The target is a bacterial DUF4242 domain-containing protein, possibly a single domain of it.

Target sequence: MAPMHTYMVDCDLPGMTREQLAGSQARIQRACEQAAARGDVVRYLRAIWVPVDGRVMYLFQAPDATAVEAVCRAAEVPFLRVVDAVDGNGL

Starting nanobody, numbered sequentially along the chain: QVQLVESGGGLVQPGGSLRLSCAASGFISGFIIMGWYRQAPGKQRELVARFATPFFTNYADSVKGRFTISGDNAKNTVYLQMNSLKPEDTAVYYCNARVRRSRSSGTLQDYWGQGTQVTVSS

Co-folded model of the target and the binder:
Amino acid sequence: MAPMHTYMVDCDLPGMTREQLAGSQARIQRACEQAAARGDVVRYLRAIWVPVDGRVMYLFQAPDATAVEAVCRAAEVPFLRVVDAVDGNGL
Amino acid sequence: QVQLVESGGGLVQPGGSLRLSCAASGFISGFIIMGWYRQAPGKQRELVARFATPFFTNYADSVKGRFTISGDNAKNTVYLQMNSLKPEDTAVYYCNARVRRSRSSGTLQDYWGQGTQVTVSS
């Protein structure tokens, strides 16, 4: 099986509410389940939200960035970029 | 470059309605957030409403329940339905678009329309 990498999805969403964040996470989880049904393993980890900056970063584990992008599009989460990341807790 | 074309302003009586439109044209690659700001004489420009998707909208407290922002992502167009208009809504309304500069960057470019006058007066 292809190795899994950590990805950060970088989003500019000024004015986002806690309800909108929770809704986005629910849509992401559903999109991950649907991707798994197609054989595309994308695991959602957590969101890091900086409300004062209007910035949210969603963390994933996946075999490549394209799989993460597809999940975000299906979840209707607009993103600026998807980048390789390292979770410091896993070092 | 991105150009913004606004329409729909005008003179209306208190309690009336107007619908503003803003279309973004030019090269837009992926990410865009559109919104409406307003500036009354002697005041600073303030956010009215912002639209990224139907799931990511927000409003100034002063317009909640009266104004509705919506959009058509395929056309890069945003609409502002303004109901129950009050004299204090009188302002020049500006369309704004925040567009991703490049696919790999986390940076954005702001674009502004020329503004459209909304006047609420008996």

Every structure and outcome here comes from computation, with nothing measured in the laboratory.

The first round makes the replacements R50N/F55N in the nanobody's CDR2, and predicted affinity decreases. Arg50 lies against the target's Pro14 and hydrogen-bonds to its backbone, whereas the shorter Asn50 only grazes it. Asn55 keeps Phe55's backbone bond to target Gln20 and its contact with Arg27, but trades packing against Glu76 for a hydrogen bond. Either change could be responsible, and the starting design remains the baseline.

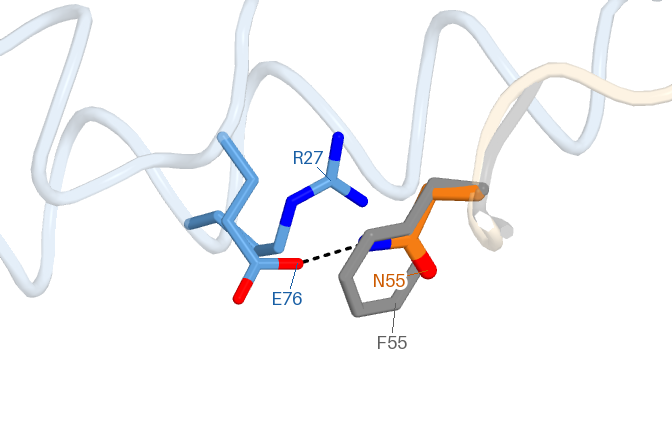
F55N beside target Arg27 and Glu76, with the old side chain gray, the new one orange and target residues blue. Dashes in these pictures mark polar contacts in a single prediction; some don't hold up in repeat predictions, and the text doesn't count them.

With N58S/S105Y, predicted affinity is about the same. In CDR2, Ser58 still rests against the target's Gly15, but both it and the binder's Arg50 lose their hydrogen bonds to the backbone of target Pro14. In CDR3, Tyr105 merely brushes target Arg81, as serine does. Those bonds appear dispensable here, and the baseline stays.

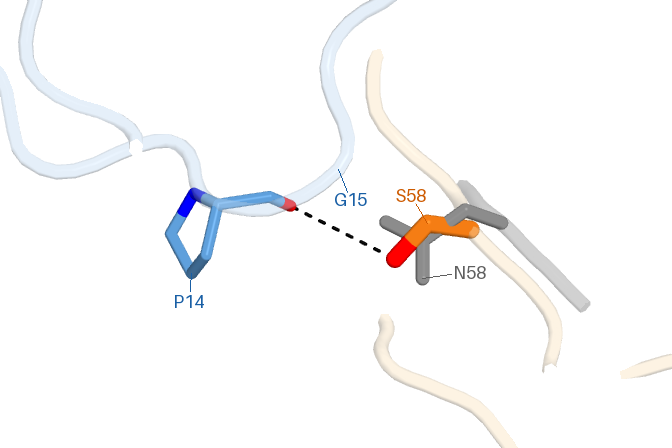
N58S with target Pro14 and Gly15.

F56G/L108H sharply decreases predicted affinity, leaving no reliable model of the complex. The baseline's Phe56, in CDR2, nestles among the target's Leu13, Met16, Gln20 and Pro78, a largely hydrophobic patch that glycine cannot fill. Leu108, in CDR3, lies against target Asp12 and Leu80, where histidine is more polar. Both replacements plausibly cost nonpolar contact.

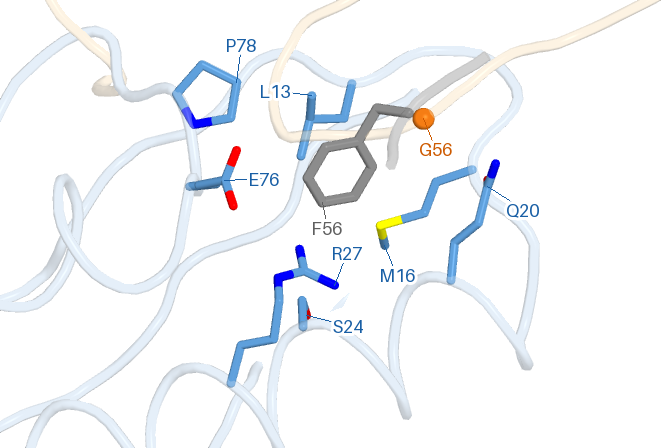
F56G laid onto the earlier design's pose, with target Leu13, Met16, Gln20, Ser24, Arg27, Glu76 and Pro78.

Next comes T53K/F55L, both in CDR2. Predicted affinity decreases steeply, and the binder's placement becomes uncertain. Thr53 sits against the target's Pro78, where a long, charged lysine may fit poorly. Leucine keeps position 55 hydrophobic but removes the ring that rests on target Arg27 and Glu76. This round cannot separate the two effects.

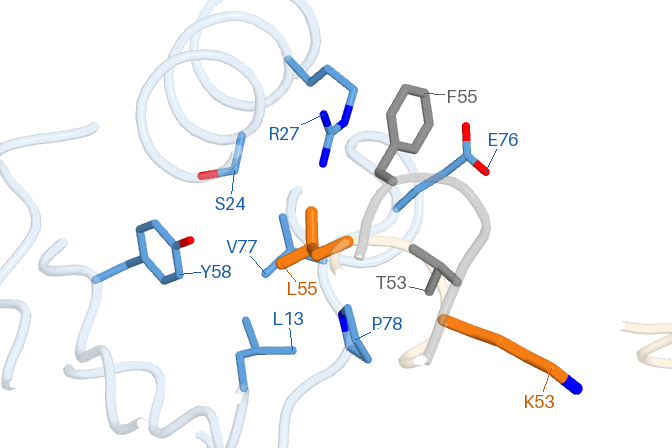
T53K/F55L laid onto the earlier design's pose, with target Leu13, Ser24, Arg27, Tyr58, Glu76, Val77 and Pro78.

F31I/S104Y brings a large decrease in predicted affinity, with no dependable binding mode. In the baseline, Phe31 of CDR1 covers the target's Pro78, Phe79 and Leu80, while Ser104 of CDR3 just skims target Arg81. A branched isoleucine may cover that surface less well than a flat ring, although the added bulk at 104 could also contribute.

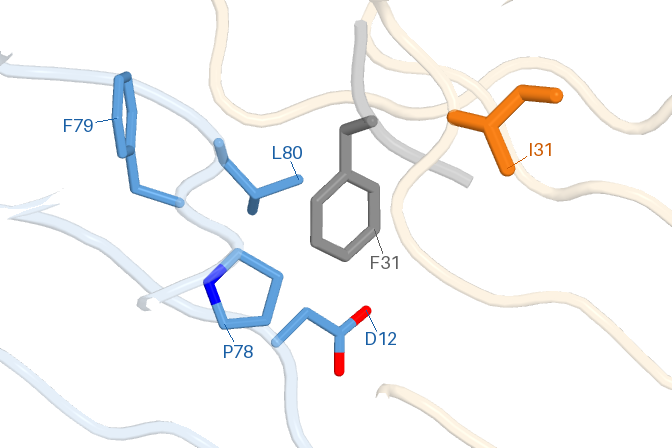
F31I with target Asp12, Pro78, Phe79 and Leu80.

The CDR3 pair R103F/G106Y leaves predicted affinity essentially unchanged. Arg103's faint contact with the target's Leu80 and Arg81 disappears with phenylalanine. Tyr106 gives up glycine's backbone hydrogen bond to target Arg55 and leans on Leu80 and Arg81 instead. New packing may offset the lost bond, but neither replacement is carried forward.

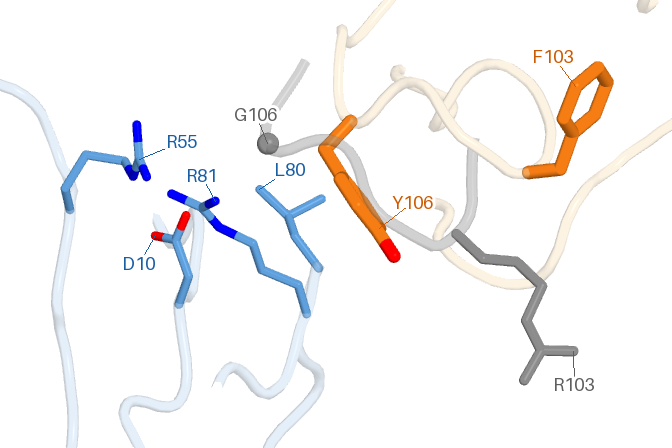
R103F/G106Y with target Asp10, Arg55, Leu80 and Arg81.

For N58D/S104V, predicted affinity decreases greatly and the complex cannot be modelled with confidence. Asn58 can donate a hydrogen bond to the backbone of target Pro14. Serine showed that this bond can be spared, so any harm from aspartate more likely comes from placing a negative charge near backbone carbonyls. The branched Val104 might separately strain CDR3.

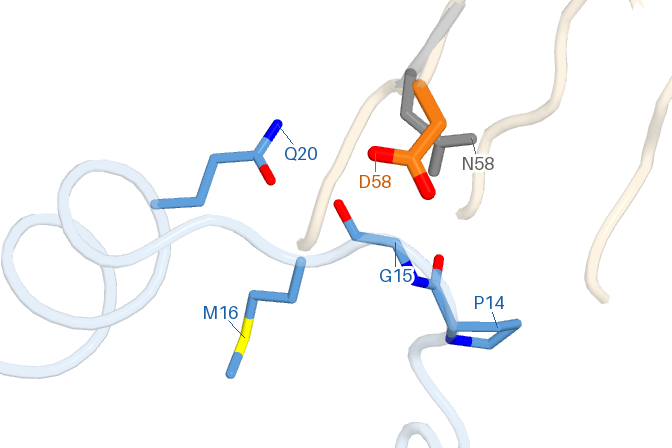
N58D laid onto the earlier design's pose, with target Pro14, Gly15, Met16 and Gln20.

T53V/F55E decreases predicted affinity by a wide margin, and no clear docking emerges. Valine resembles Thr53 in shape but brings no hydroxyl to its place beside the target's Pro78. Glutamate at 55 could in principle pair with target Arg27, yet it would also put a like charge near Glu76, where the baseline has a neutral ring.

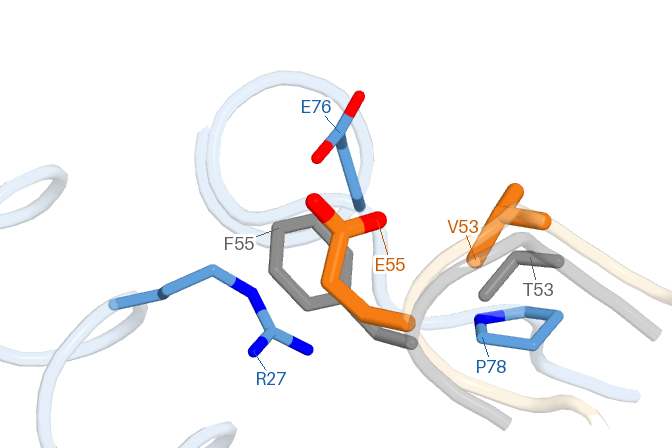
T53V/F55E with target Arg27, Glu76 and Pro78.

Under F56Q/S105E, predicted affinity decreases heavily, again without a trustworthy complex. Glutamine is a polar substitute for the ring that sits among the target's Leu13, Met16, Gln20 and Pro78. Glu105 introduces a charge where serine hardly reaches target Arg81. Both variants lacking Phe56 fare badly, which suggests that the ring matters, though neither isolates it.

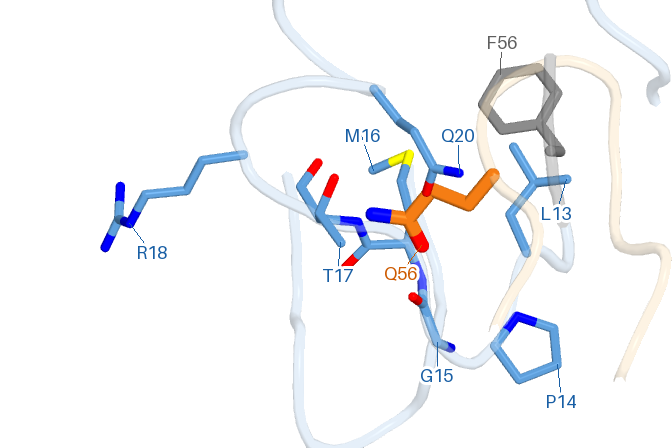
F56Q laid onto the earlier design's pose, with target Leu13, Pro14, Gly15, Met16, Thr17, Arg18 and Gln20.

The CDR1 pair I32S/I33S increases predicted affinity. Ile32 has no consistent partner, but Ser32 hydrogen-bonds to the target's Asp12, whose carboxylate suits a small hydroxyl donor. Ser33 only grazes Asp12, where isoleucine grazed both it and Pro14. Elsewhere, the binder's Asn58 gains hydrogen bonds to target Gln20 and the Gly15 backbone, while its Phe31 leaves target Pro78, Phe79 and Leu80.

The interface therefore seems to resettle, and Phe31's packing proves unnecessary in this arrangement. Both serines enter the new baseline, with the credit shared.

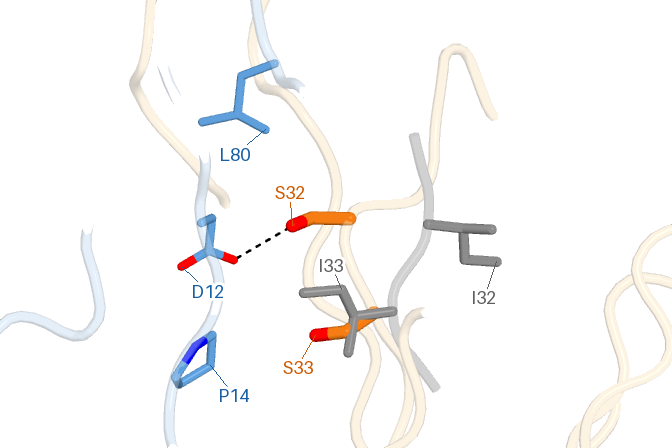
I32S/I33S with target Asp12, Pro14 and Leu80.

L108V is tested alone, and predicted affinity increases. Valine keeps leucine's contacts with the target's Asp12 and Leu80, and the binder's Ser32 gains a hydrogen bond to the Asp12 backbone. A shorter hydrophobic side chain may let CDR1 settle closer to this strand, so a replacement can help through a neighboring loop. Val108 joins the baseline.

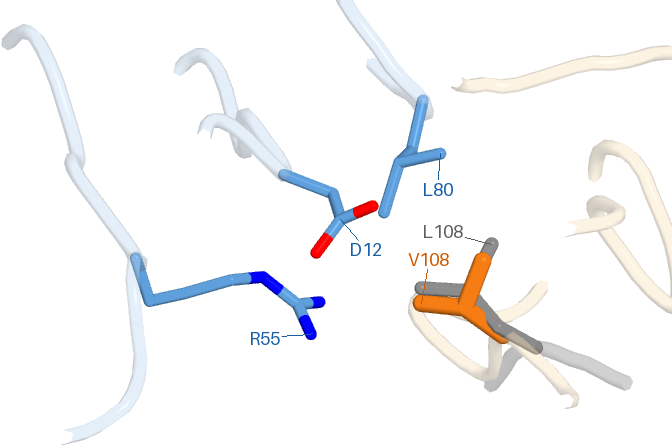
L108V with target Asp12, Arg55 and Leu80.

S104G on its own produces a large decrease in predicted affinity. Ser104 has only a marginal contact with the target's Arg81, and glycine has none that persists. So small a difference in contacts does not explain the result. One possibility is that glycine makes CDR3 too flexible to hold its shape.

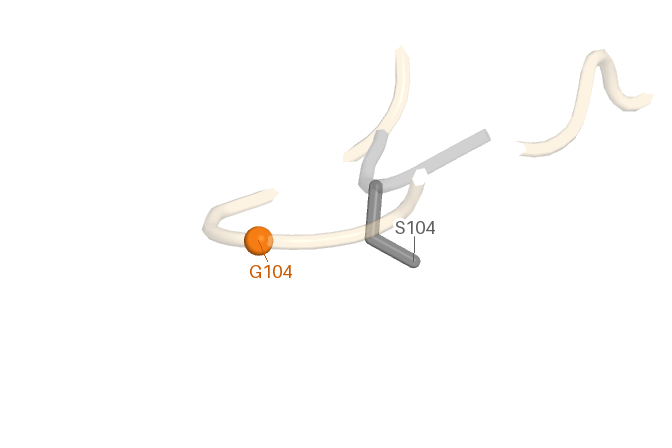
S104G, with no target residue close enough to be drawn.

With F55S/V108A, predicted affinity decreases drastically and the binder finds no well-defined position. Serine offers little surface to replace Phe55 against the target's Arg27 and Glu76, and alanine may fall short of Asp12 and Leu80, which Val108 reaches. Trimming leucine to valine helped, but further trimming cannot be assumed to do the same.

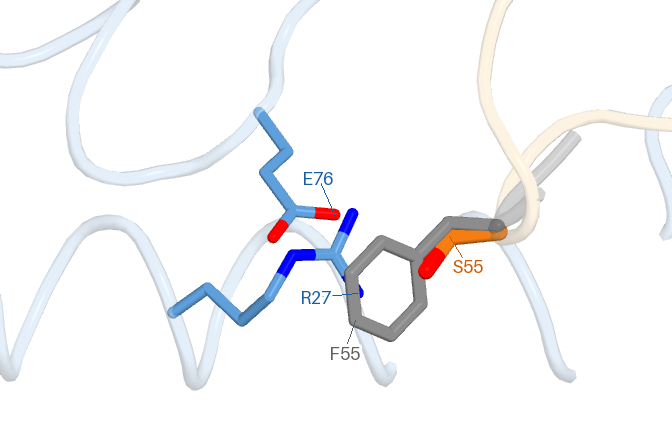
F55S with target Arg27 and Glu76.

R98W/S105W puts tryptophans into CDR3, and predicted affinity decreases strongly, with no credible arrangement of the two chains. Arg98 forms a salt bridge with the target's Asp12, which a neutral indole cannot reproduce. Position 105, at the fringe near target Arg81, has already accepted tyrosine, so the lost charge pair is the likelier cause.

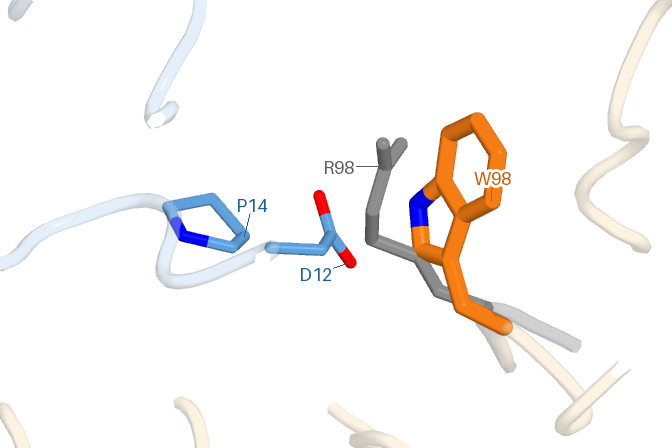
R98W laid onto the earlier design's pose, with target Asp12 and Pro14.

F55Y/R98L causes a major decrease in predicted affinity. Tyr55 preserves phenylalanine's backbone bond to target Gln20 and its packing against Arg27 and Glu76. Leu98, however, exchanges the salt bridge with target Asp12 for contact with Pro14, and the binder's Ser32 also loses its bond to the Asp12 side chain. The pattern points to the loss of polar partners for that carboxylate.

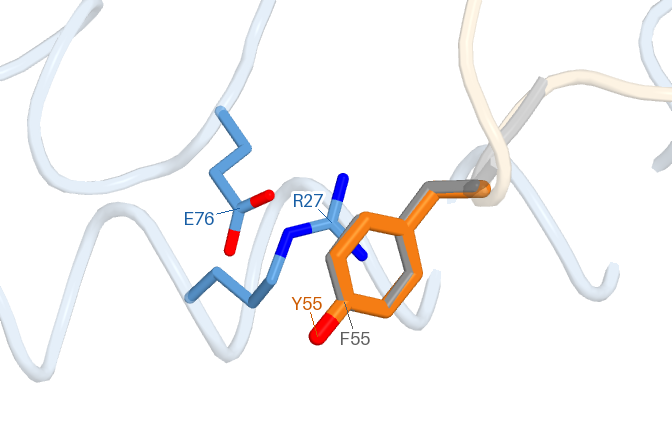
F55Y with target Arg27 and Glu76.

After R50M/G106P, predicted affinity decreases considerably. Met50 rests on the target's Pro14, as arginine does in this baseline. Pro106 retains the backbone bond to target Arg55 and adds contact with Arg81, while the binder's Asn58 stops packing against target Gly15. These modest shifts hardly account for the drop; proline's rigidity or the missing charge at 50 may matter.

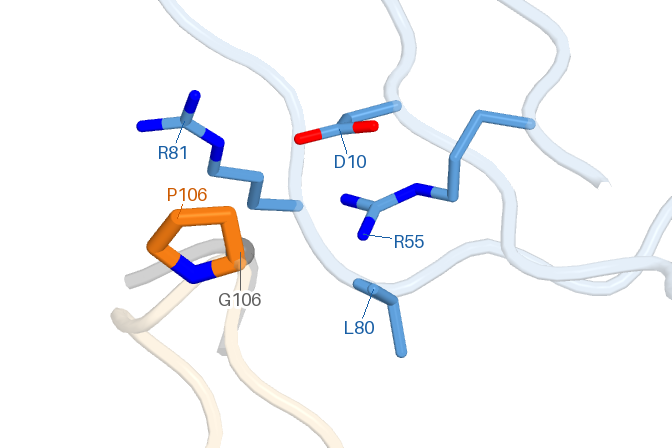
G106P with target Asp10, Arg55, Leu80 and Arg81.

S32T/S104Y makes little difference to predicted affinity. Thr32 keeps the hydrogen bond to the side chain of target Asp12 but loses the one to its backbone. Tyr104 gains a bond to target Arg81 through its own backbone, possibly compensating. Its acceptance here hints that F31I drove the earlier F31I/S104Y decline, although the baseline has since changed. Both serines stay.

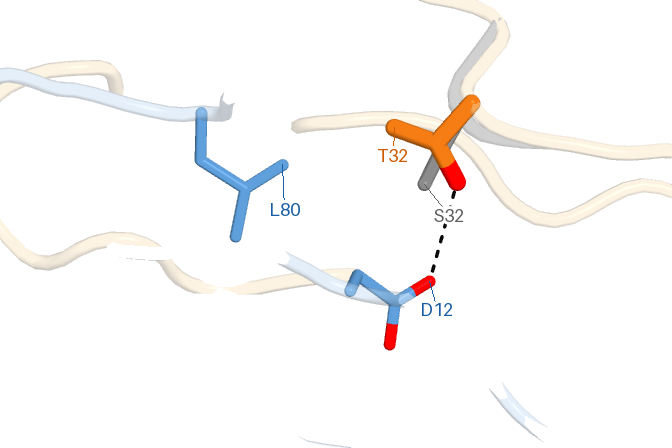
S32T with target Asp12 and Leu80.

F55L/T107R increases predicted affinity and becomes the baseline. Leu55 maintains the backbone bond to target Gln20 and the packing against Arg27 and Glu76, so an aromatic ring is not required. Neither threonine nor arginine at 107 contacts the target consistently, but the binder's nearby Ser105 gains a backbone bond to target Arg81, perhaps through a shift in CDR3.

Neither replacement can claim the gain alone. Leucine's acceptance does suggest that lysine was the trouble in T53K/F55L, though that pair was tested on a different baseline.

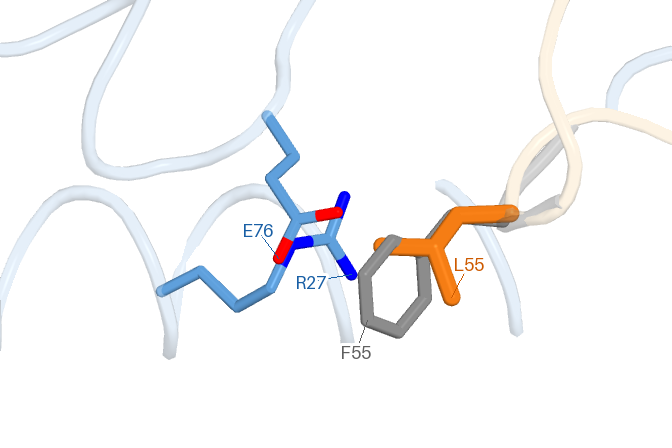
F55L with target Arg27 and Glu76.

The best design overall carries I32S/I33S/F55L/T107R/L108V. Its predicted affinity is far higher than the starting nanobody's, and its interface is modelled with confidence.

Final sequence: QVQLVESGGGLVQPGGSLRLSCAASGFISGFSSMGWYRQAPGKQRELVARFATPLFTNYADSVKGRFTISGDNAKNTVYLQMNSLKPEDTAVYYCNARVRRSRSSGRVQDYWGQGTQVTVSS

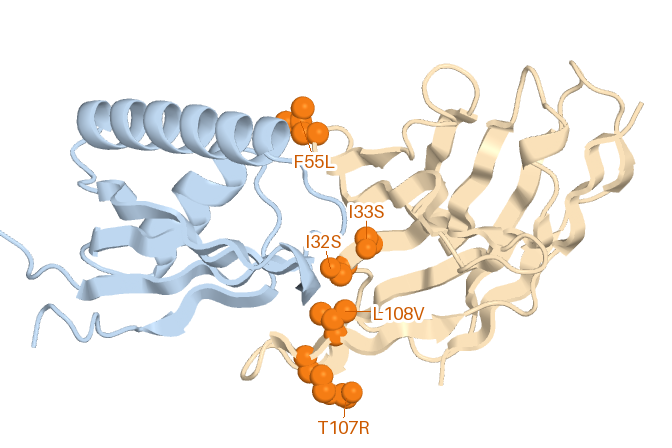
The whole final complex, with the target pale blue, the binder pale orange and side chains that differ from the start as orange spheres.

The predictions favor a binder that gives the target's Asp12 polar partners: a small hydroxyl side chain at binder position 32 and arginine at 98, even though that arginine lies near the like-charged target Arg55. Beside them, a compact hydrophobic residue at 108, with valine preferred to leucine, covers target Asp12 and Leu80.

In CDR2, they favor Phe56 among the target's Leu13, Met16, Gln20 and Pro78, Thr53 against Pro78, and a sizeable nonpolar residue such as leucine at 55 against Arg27 and Glu76. The backbones of binder residues 55 and 57 bond to target Gln20, as does the neutral Asn58, while Arg50 rests on target Pro14. In CDR3, Arg100 lies against target Leu80, and the backbone of Ser104, Ser105 and Gly106 bonds to target Arg81 and Arg55, so loop shape probably matters there more than side-chain bulk.

The clearest replacement to avoid is glycine at 104. On the weaker evidence of paired replacements, the predictions also disfavor removing Arg98, Arg50 or Phe56, small or strongly polar residues at 55, lysine or valine at 53, aspartate at 58, proline at 106, and histidine or alanine at 108.